# Mutating a minibinder against a Roseimaritima STAS domain

The target was a STAS domain protein from Roseimaritima.

Target sequence: MWELNQQGAVWILSGDQPINSESIAELDQQIQTCFAGAPPKLVLNLQQVPLLDSAGLEWLWDVRTRCEAMGGAFEIAGPTSLCREILQATRLTHHFVVFDDVVTAAGSFAQ

Starting binder: MSKEEKEAKKQFAKDFAKDFMKENKEDIKEAMKKLGLTEEEALKYLSKTFSFIADHWDILYNN

This is the structural model for those sequences.
């Protein structure tokens, strides 16, 4: 399902289900830990996520806003071809930092 | 938001989704197989997805 792991100071959220109204509650539950203290450094790993809907896109925006409000950042890594096209078509690629893979995204926070 | 404005946003999202499906046929076919969707269900799903554009136009295009 959804899994939150830590690589150094960076949290990595992964899963293999669509990000939609059915997954939002579990996603929110999983990320609570990264908002508990230090400014959140969160990477969403989209490598296995097959689809995004409007609720998922709204969630992405809400998480980005919350991370930035706390002095952190929210980054996207490895979207599938379809999810990449959705992010481009909705222009979210203009508002999020999107990396080709998780390692590169996590490494960006070391700077 | 008026009833007319709501209907126009729905039609925009549906038309956008139809074009998106044409431009991304192979990726859509793969997703339909993986998720167990018919073409009509995929269109409905993507119409909902692209309503995001209509709902957030100012933010998406003015930054």
């Amino acid at each position: 399902m959804w899994e939150l792991n830590q690589q150094g100071a960076v949290w990595i959220l992964s899963g293999d289900q669509p990000i939609n109204s059915e997954s939002i509650a579990e996603l929110d539950q999983q990320i609570q830990t990264c908002f508990a203290g230090a400014p959140p450094k969160l990477v969403l790993n989209l490598q296995q996520v097959p689809l995004l809907d409007s609720a998922g896109l709204e969630w992405l925006w809400d998480v980005r806003t919350r991370c930035e409000a706390m002095g952190g950042a929210f980054e996207i890594a490895g979207p599938t071809s379809l999810c990449r096209e959705i992010l481009q078509a909705t222009r979210l690629t203009h508002h999020f930092v999107v990396f080709d893979d998780v390692v590169t995204a996590a490494g960006s926070f070391a700077q | 938001m008026s009833k007319e404005e709501k209907e126009a946003k729905k039609q925009f999202a549906k038309d956008f989704a139809k074009d998106f499906m044409k431009e991304n046929k192979e990726d859509i076919k793969e997703a339909m197989k993986k998720l167990g969707l018919t073409e009509e269900e995929a269109l409905k799903y993507l119409s909902k997805t692209f309503s995001f554009i209509a709902d957030h136009w100012d933010i998406l295009y003015n930054n």

All structures and effects on binding described here were computed, not measured.

## Helix 3 and the flanking helices

In trial 1, F50V + F52D scored far below the starting design. The binder's F50 had rested on target A89 and T90, and its F52 on target L57, E58 and L92. The variant could not be placed reliably. Shrinking one ring and replacing the other with an acid near target E58 probably spoiled a largely nonpolar fit.

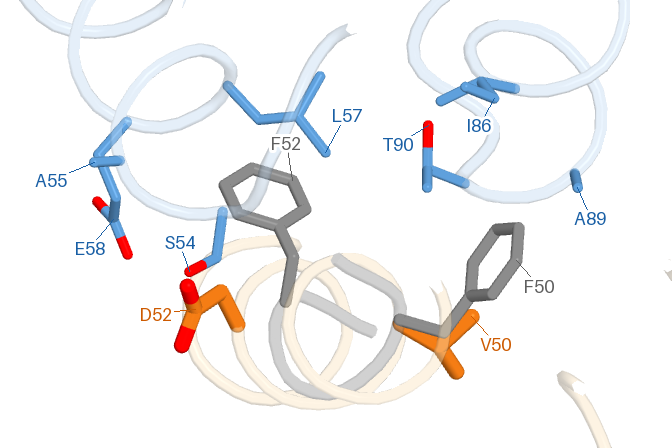
F50V + F52D laid onto the earlier design's pose near target L57, E58, A89 and T90, with old side chains gray, new ones orange and target residues blue. In every panel, a dashed line is a polar contact in that particular model; some don't hold up in repeat predictions, and the text doesn't count them.

Trial 2, K48L + I59S, gave a much poorer predicted binder. Binder K48 had formed a backbone hydrogen bond with target S54, and I59 had leaned on target W61. No dependable complex emerged, though a small, polar serine would be expected to cover a tryptophan poorly.

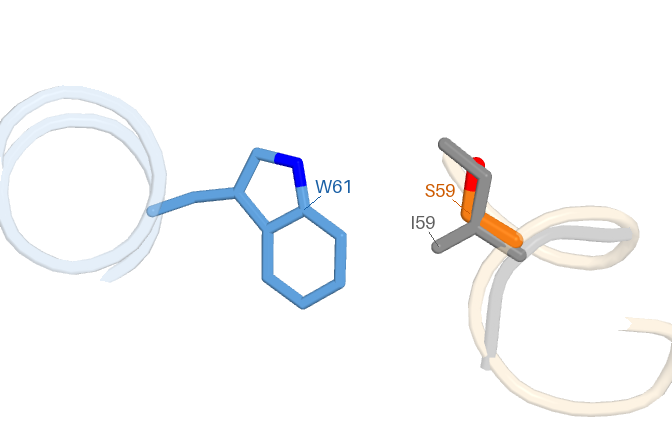
I59S beside target W61.

With F52L + Y61E in trial 3, predicted affinity decreased sharply. The mutations removed the ring beside target L57 and L92 and the tyrosine lying against target R91. Glutamate could in principle pair with that arginine, but the binding mode was too uncertain to show it.

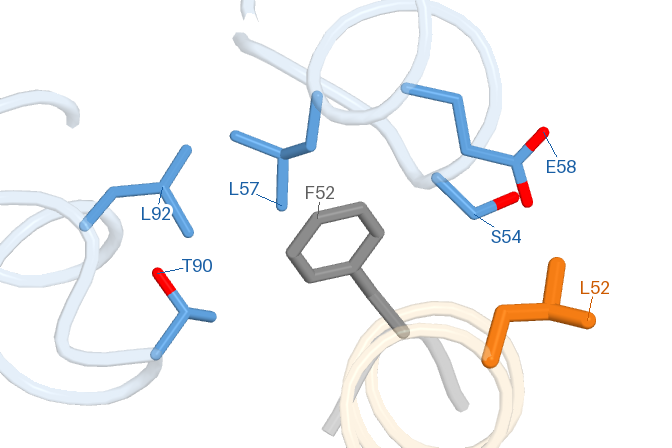
F52L among target S54, L57, E58, T90 and L92.

K34R + I53M, in trial 4, scored below the starting design. Arginine kept the lysine's contact with target P50 and added hydrogen bonds to the backbone of target D16 and Q48. Methionine reached target A89 as well as T90. These extra contacts did not explain the decline.

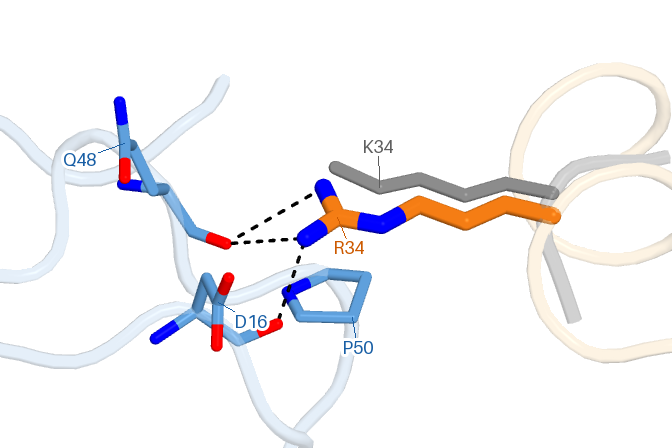
K34R near target D16, Q48 and P50.

## Position 20 and the target's L82–A89 face

The trial 5 variant, F20N + T49N, was expected to be a far weaker binder. In helix 1, F20 had spanned target L82, E85, I86 and A89, while T49 in helix 3 had hydrogen-bonded to the backbone of target L52. The model found no convincing arrangement, plausibly because asparagine could not replace the ring's broad nonpolar surface.

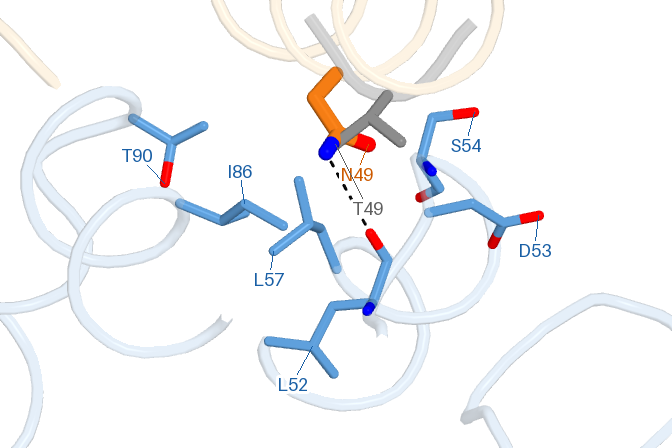
T49N beside target L52, D53 and S54.

Predicted affinity decreased with F20H + I53V in trial 6. Histidine retained target E85 and A89 but lost L82 and I86, suggesting that a smaller, more polar ring suited these greasy side chains less well. Valine still met target T90. Elsewhere, binder T49 gained target I86, but binder D27 and K34 lost their contacts.

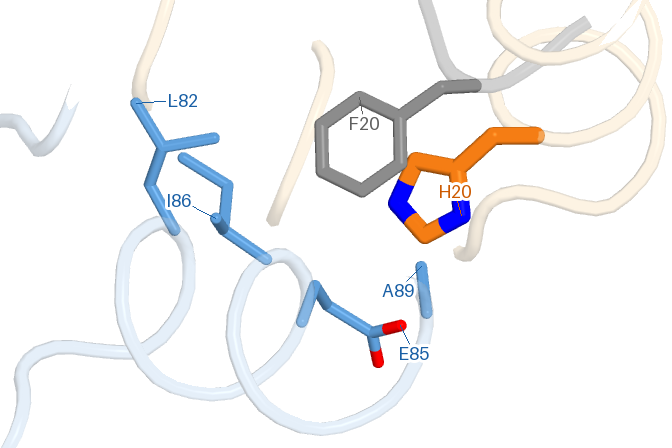
F20H against target L82, E85, I86 and A89.

Trial 7 introduced F20Y + I28M and scored far below the starting design. Both original residues had touched target L82, and the variant's position was unresolved. An added hydroxyl or a longer, more flexible chain may have disturbed that shared patch.

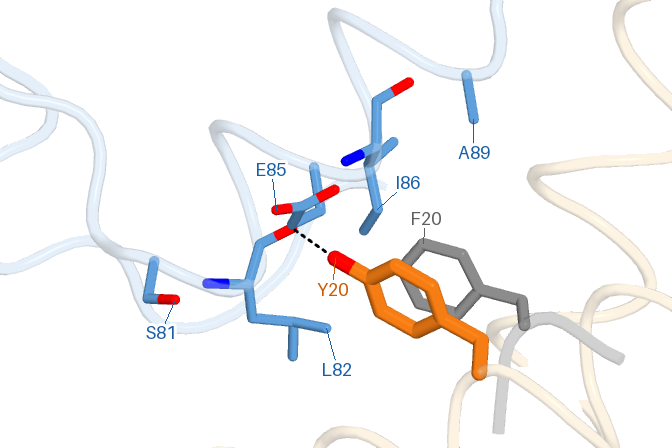
F20Y near target L82, E85, I86 and A89.

## Around target L51, L82 and R91

In trial 8, A31V + L46F scored above the starting design. Binder A31 had only grazed target L82, and binder L46 had only grazed target L51 and I86. Valine now contacted L51 and L82, and phenylalanine all three, although binder K34 lost target P50. Together the larger nonpolar side chains appeared to fill spare room, and this variant became the working design.

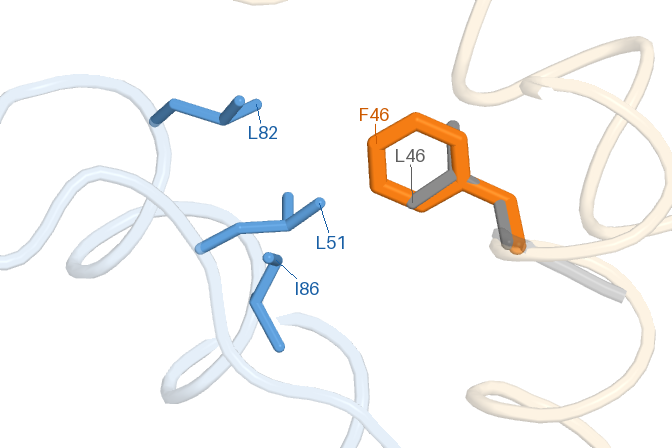
L46F among target L51, L82 and I86.

N24L + I59Y + L60Y made a poorer predicted binder than the working design in trial 9. Positions 24 and 59 kept their respective partners, target E85 and W61. Y60 lay against target R91 but lacked the backbone hydrogen bonds that L60 had made with target R91 and H95. Losing these, along with the contact between binder F20 and target A89, may have outweighed the added surface.

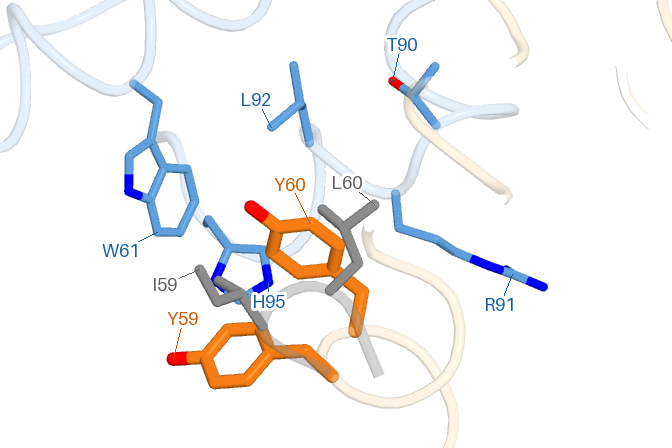
I59Y + L60Y near target W61, R91 and H95.

Trial 10, F20W + I28L + F50L, decreased predicted affinity steeply. All three binder positions had faced the target's stretch from L82 to T90, and no trustworthy placement remained. The residues were still hydrophobic, so shape probably mattered here too.

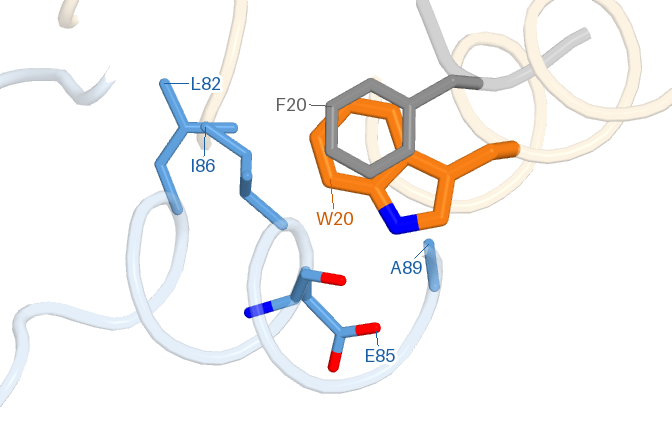
F20W beside target L82, E85, I86 and A89.

For L37M + L60V in trial 11, predicted affinity increased. Binder L37, in a loop, had made no lasting contact, whereas the longer methionine reached target L51. Valine kept the backbone hydrogen bond to target R91 and also nestled against that residue. The bond to target H95 and the contact of binder L35 with target P18 were lost. Either new nonpolar contact could have helped, and both mutations joined the working design.

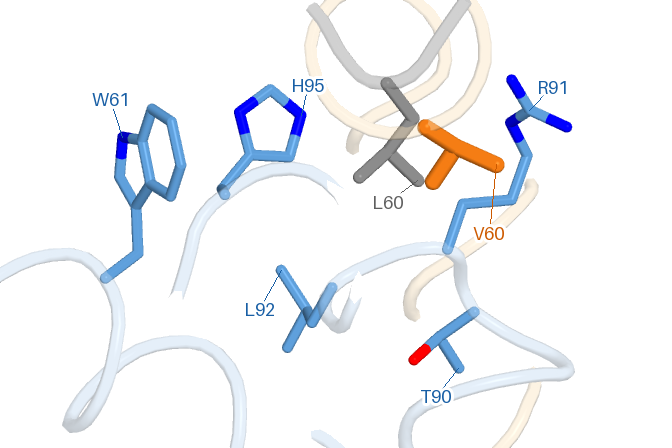
L60V beside target R91 and H95.

## Helix 3 and its neighbours

The T49F + N63E variant of trial 12 was expected to be a much weaker binder. Phenylalanine touched target D53, S54, L57, I86 and T90 but gave up the threonine's hydrogen bond to the target L52 backbone. It also seemed to crowd out its neighbours: binder F50 lost target T90, and binder F52 lost target L57 and T90. Position 63 lost only a faint contact with target R91.

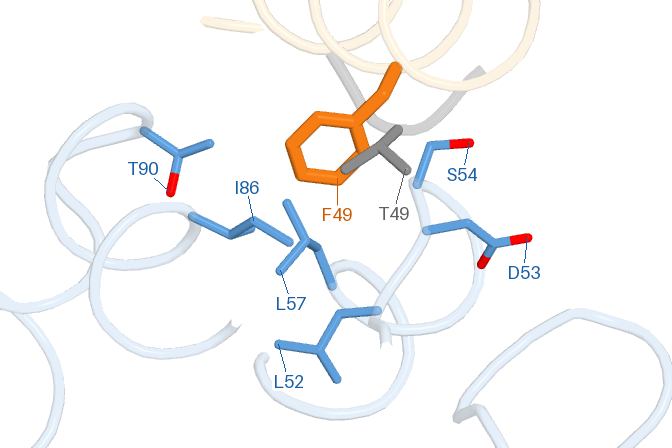
T49F among target L52, D53, L57, I86 and T90.

In trial 13, I28F + S51N + F52L scored far below the working design. Binder I28 had met target L82, S51 had skimmed target S54, and F52 had covered target S54, L57, E58, T90 and L92. As with the earlier F52L variant, no reliable complex formed in the model, which cast suspicion on the leucine without isolating it.

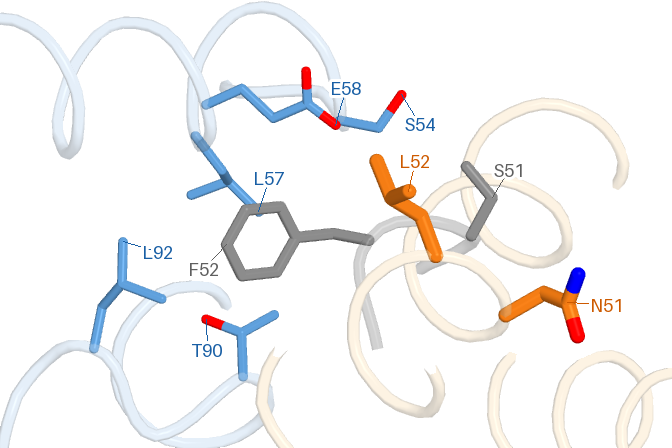
F52L + S51N near target S54, L57, E58 and L92.

Trial 14, F20Y + N24D + F50W, yielded a far poorer predicted binder. Tyrosine kept target L82 and hydrogen-bonded to target E85 but left I86 and A89. Aspartate lost the asparagine's contact with target E85, while tryptophan added target I86. Binder K25 formed a salt bridge with that glutamate, but the acidic binder D27 also drew close to it. Binder F16, I28 and V31 each lost a nonpolar contact, suggesting that the new polar pairings were a poor trade.

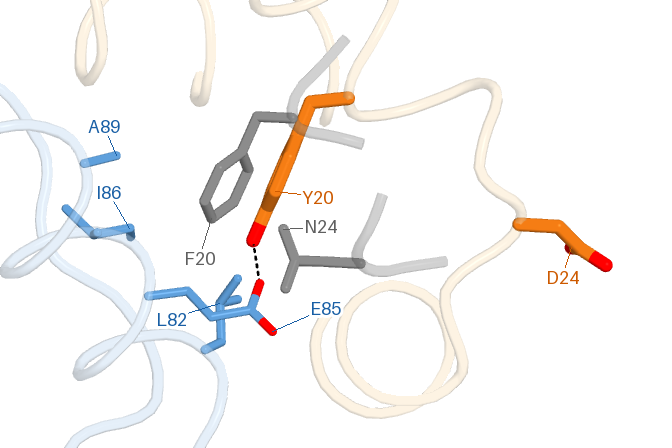
F20Y + N24D near target L82, E85, I86 and A89.

K25P + L43F + F46L was expected to be a stronger binder in trial 15. Positions 25 and 43 had no persistent target contact before or after, and restoring L46 left only a light touch on target L51 and I86. Binder Y45 gained a hydrogen bond to target N20, D27 settled against target S81, and V31 exchanged target L51 for P50, while I28 lost target L82. The mutated residues' contacts did not explain the gain, though proline near the start of helix 2 and a larger residue in helix 3 may have adjusted the fold. All three mutations were carried forward.

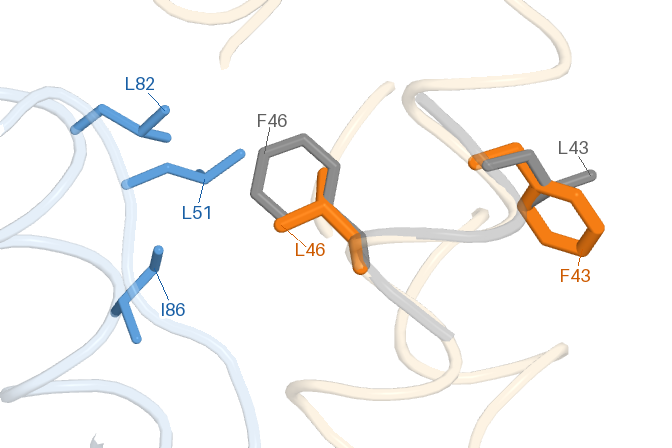
F46L + L43F near target L51, L82 and I86.

Predicted affinity decreased greatly in trial 16, with F52E + N62D. Glutamate hydrogen-bonded to target S54 but abandoned the ring's other partners, probably because a charge suited neither the leucines nor target E58. Position 62 lost its marginal contact with target H95. Binder T49 lost its hydrogen bond, and I59 let go of target W61 and H95, despite some nonpolar gains around helix 2.

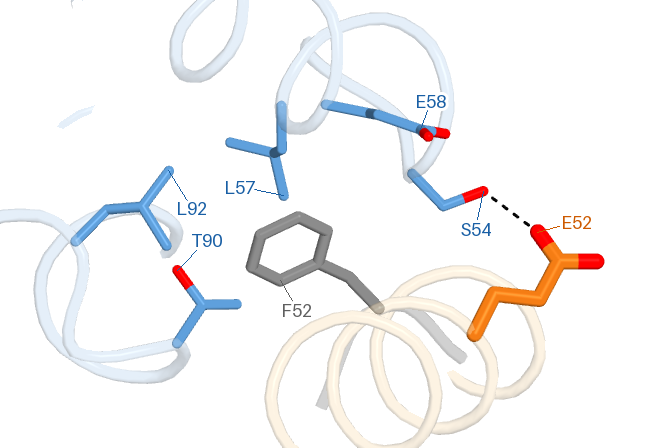
F52E among target S54, L57, E58, T90 and L92.

F50S + I53V, in trial 17, scored far below the working design. Both original side chains had covered target T90, and F50 also covered target A89. The variant had no well-defined position, perhaps because the smaller residues left this patch bare.

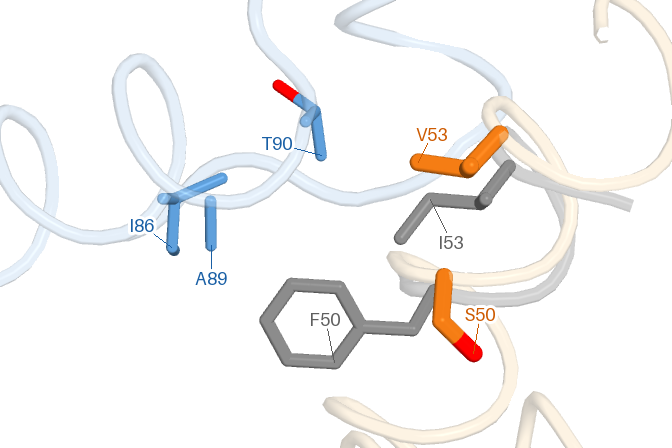
F50S + I53V near target I86, A89 and T90.

Trial 18 paired K34R + I53L and produced a poorer predicted binder. Arginine again bonded to the backbone of target D16 and Q48, leucine kept target T90, and binder I28 and V31 regained contacts. Nothing in these contacts accounted for the result. The cost may have lain in ordering a flexible arginine or in losing isoleucine's shape.

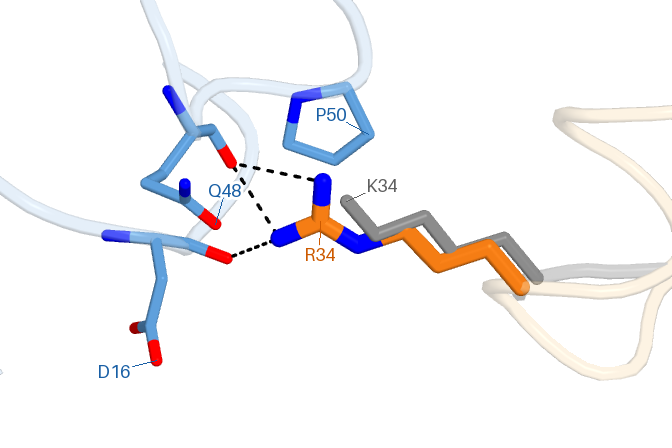
K34R beside target D16, Q48 and P50.

With Y45Q + F52M + N62D in trial 19, predicted affinity decreased by a wide margin. Glutamine kept target L51 but lost the tyrosine's hydrogen bond to target N20 and its contact with D53. Methionine held only target L57 and L92, and aspartate made no stable contact. Flexible chains apparently could not match the reach of the two rings.

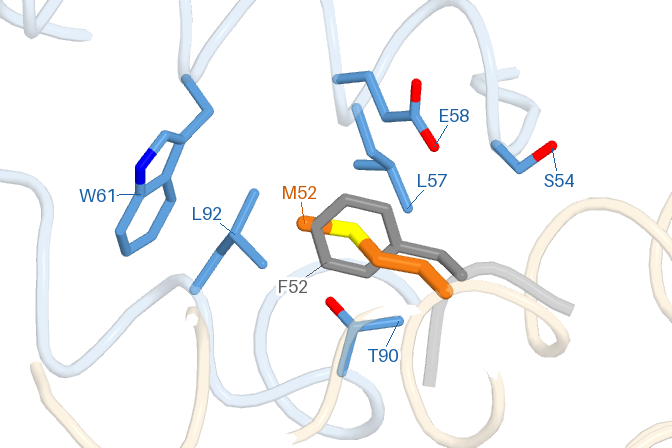
F52M among target S54, L57, E58, T90 and L92.

## The interface as a whole

The best design came from trial 15. It carried K25P + A31V + L37M + L43F + L60V and scored far above the starting design, with a confidently predicted interface.

Final binder: MSKEEKEAKKQFAKDFAKDFMKENPEDIKEVMKKLGMTEEEAFKYLSKTFSFIADHWDIVYNN

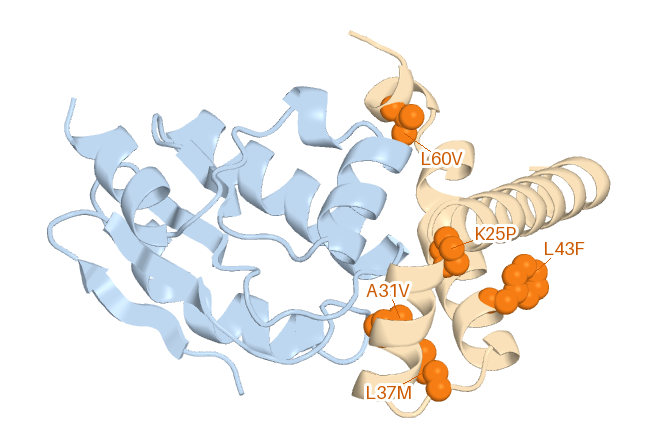
The final complex, with the target pale blue, the binder pale orange and side chains that differ from the start shown as orange spheres.

Mutations always came in groups, so preferences at single positions remained inferences. The predictions favored three binder phenylalanines: F20 across target L82, E85, I86 and A89, F50 over target A89 and T90, and F52 beside target L57 and L92. Every variant that replaced one of them scored lower, even when the replacement was aromatic.

Around these, the predictions favored a small T49 bonded to the target L52 backbone, Y45 reaching target N20, and isoleucines at 53 and 59 against target T90 and W61. Moderately sized nonpolar residues suited the edges, with V31 at target P50 and L82, M37 at target L51, and V60 at target R91. They disfavored acids at 52, bulk at 49, and trading nonpolar coverage for extra hydrogen bonds.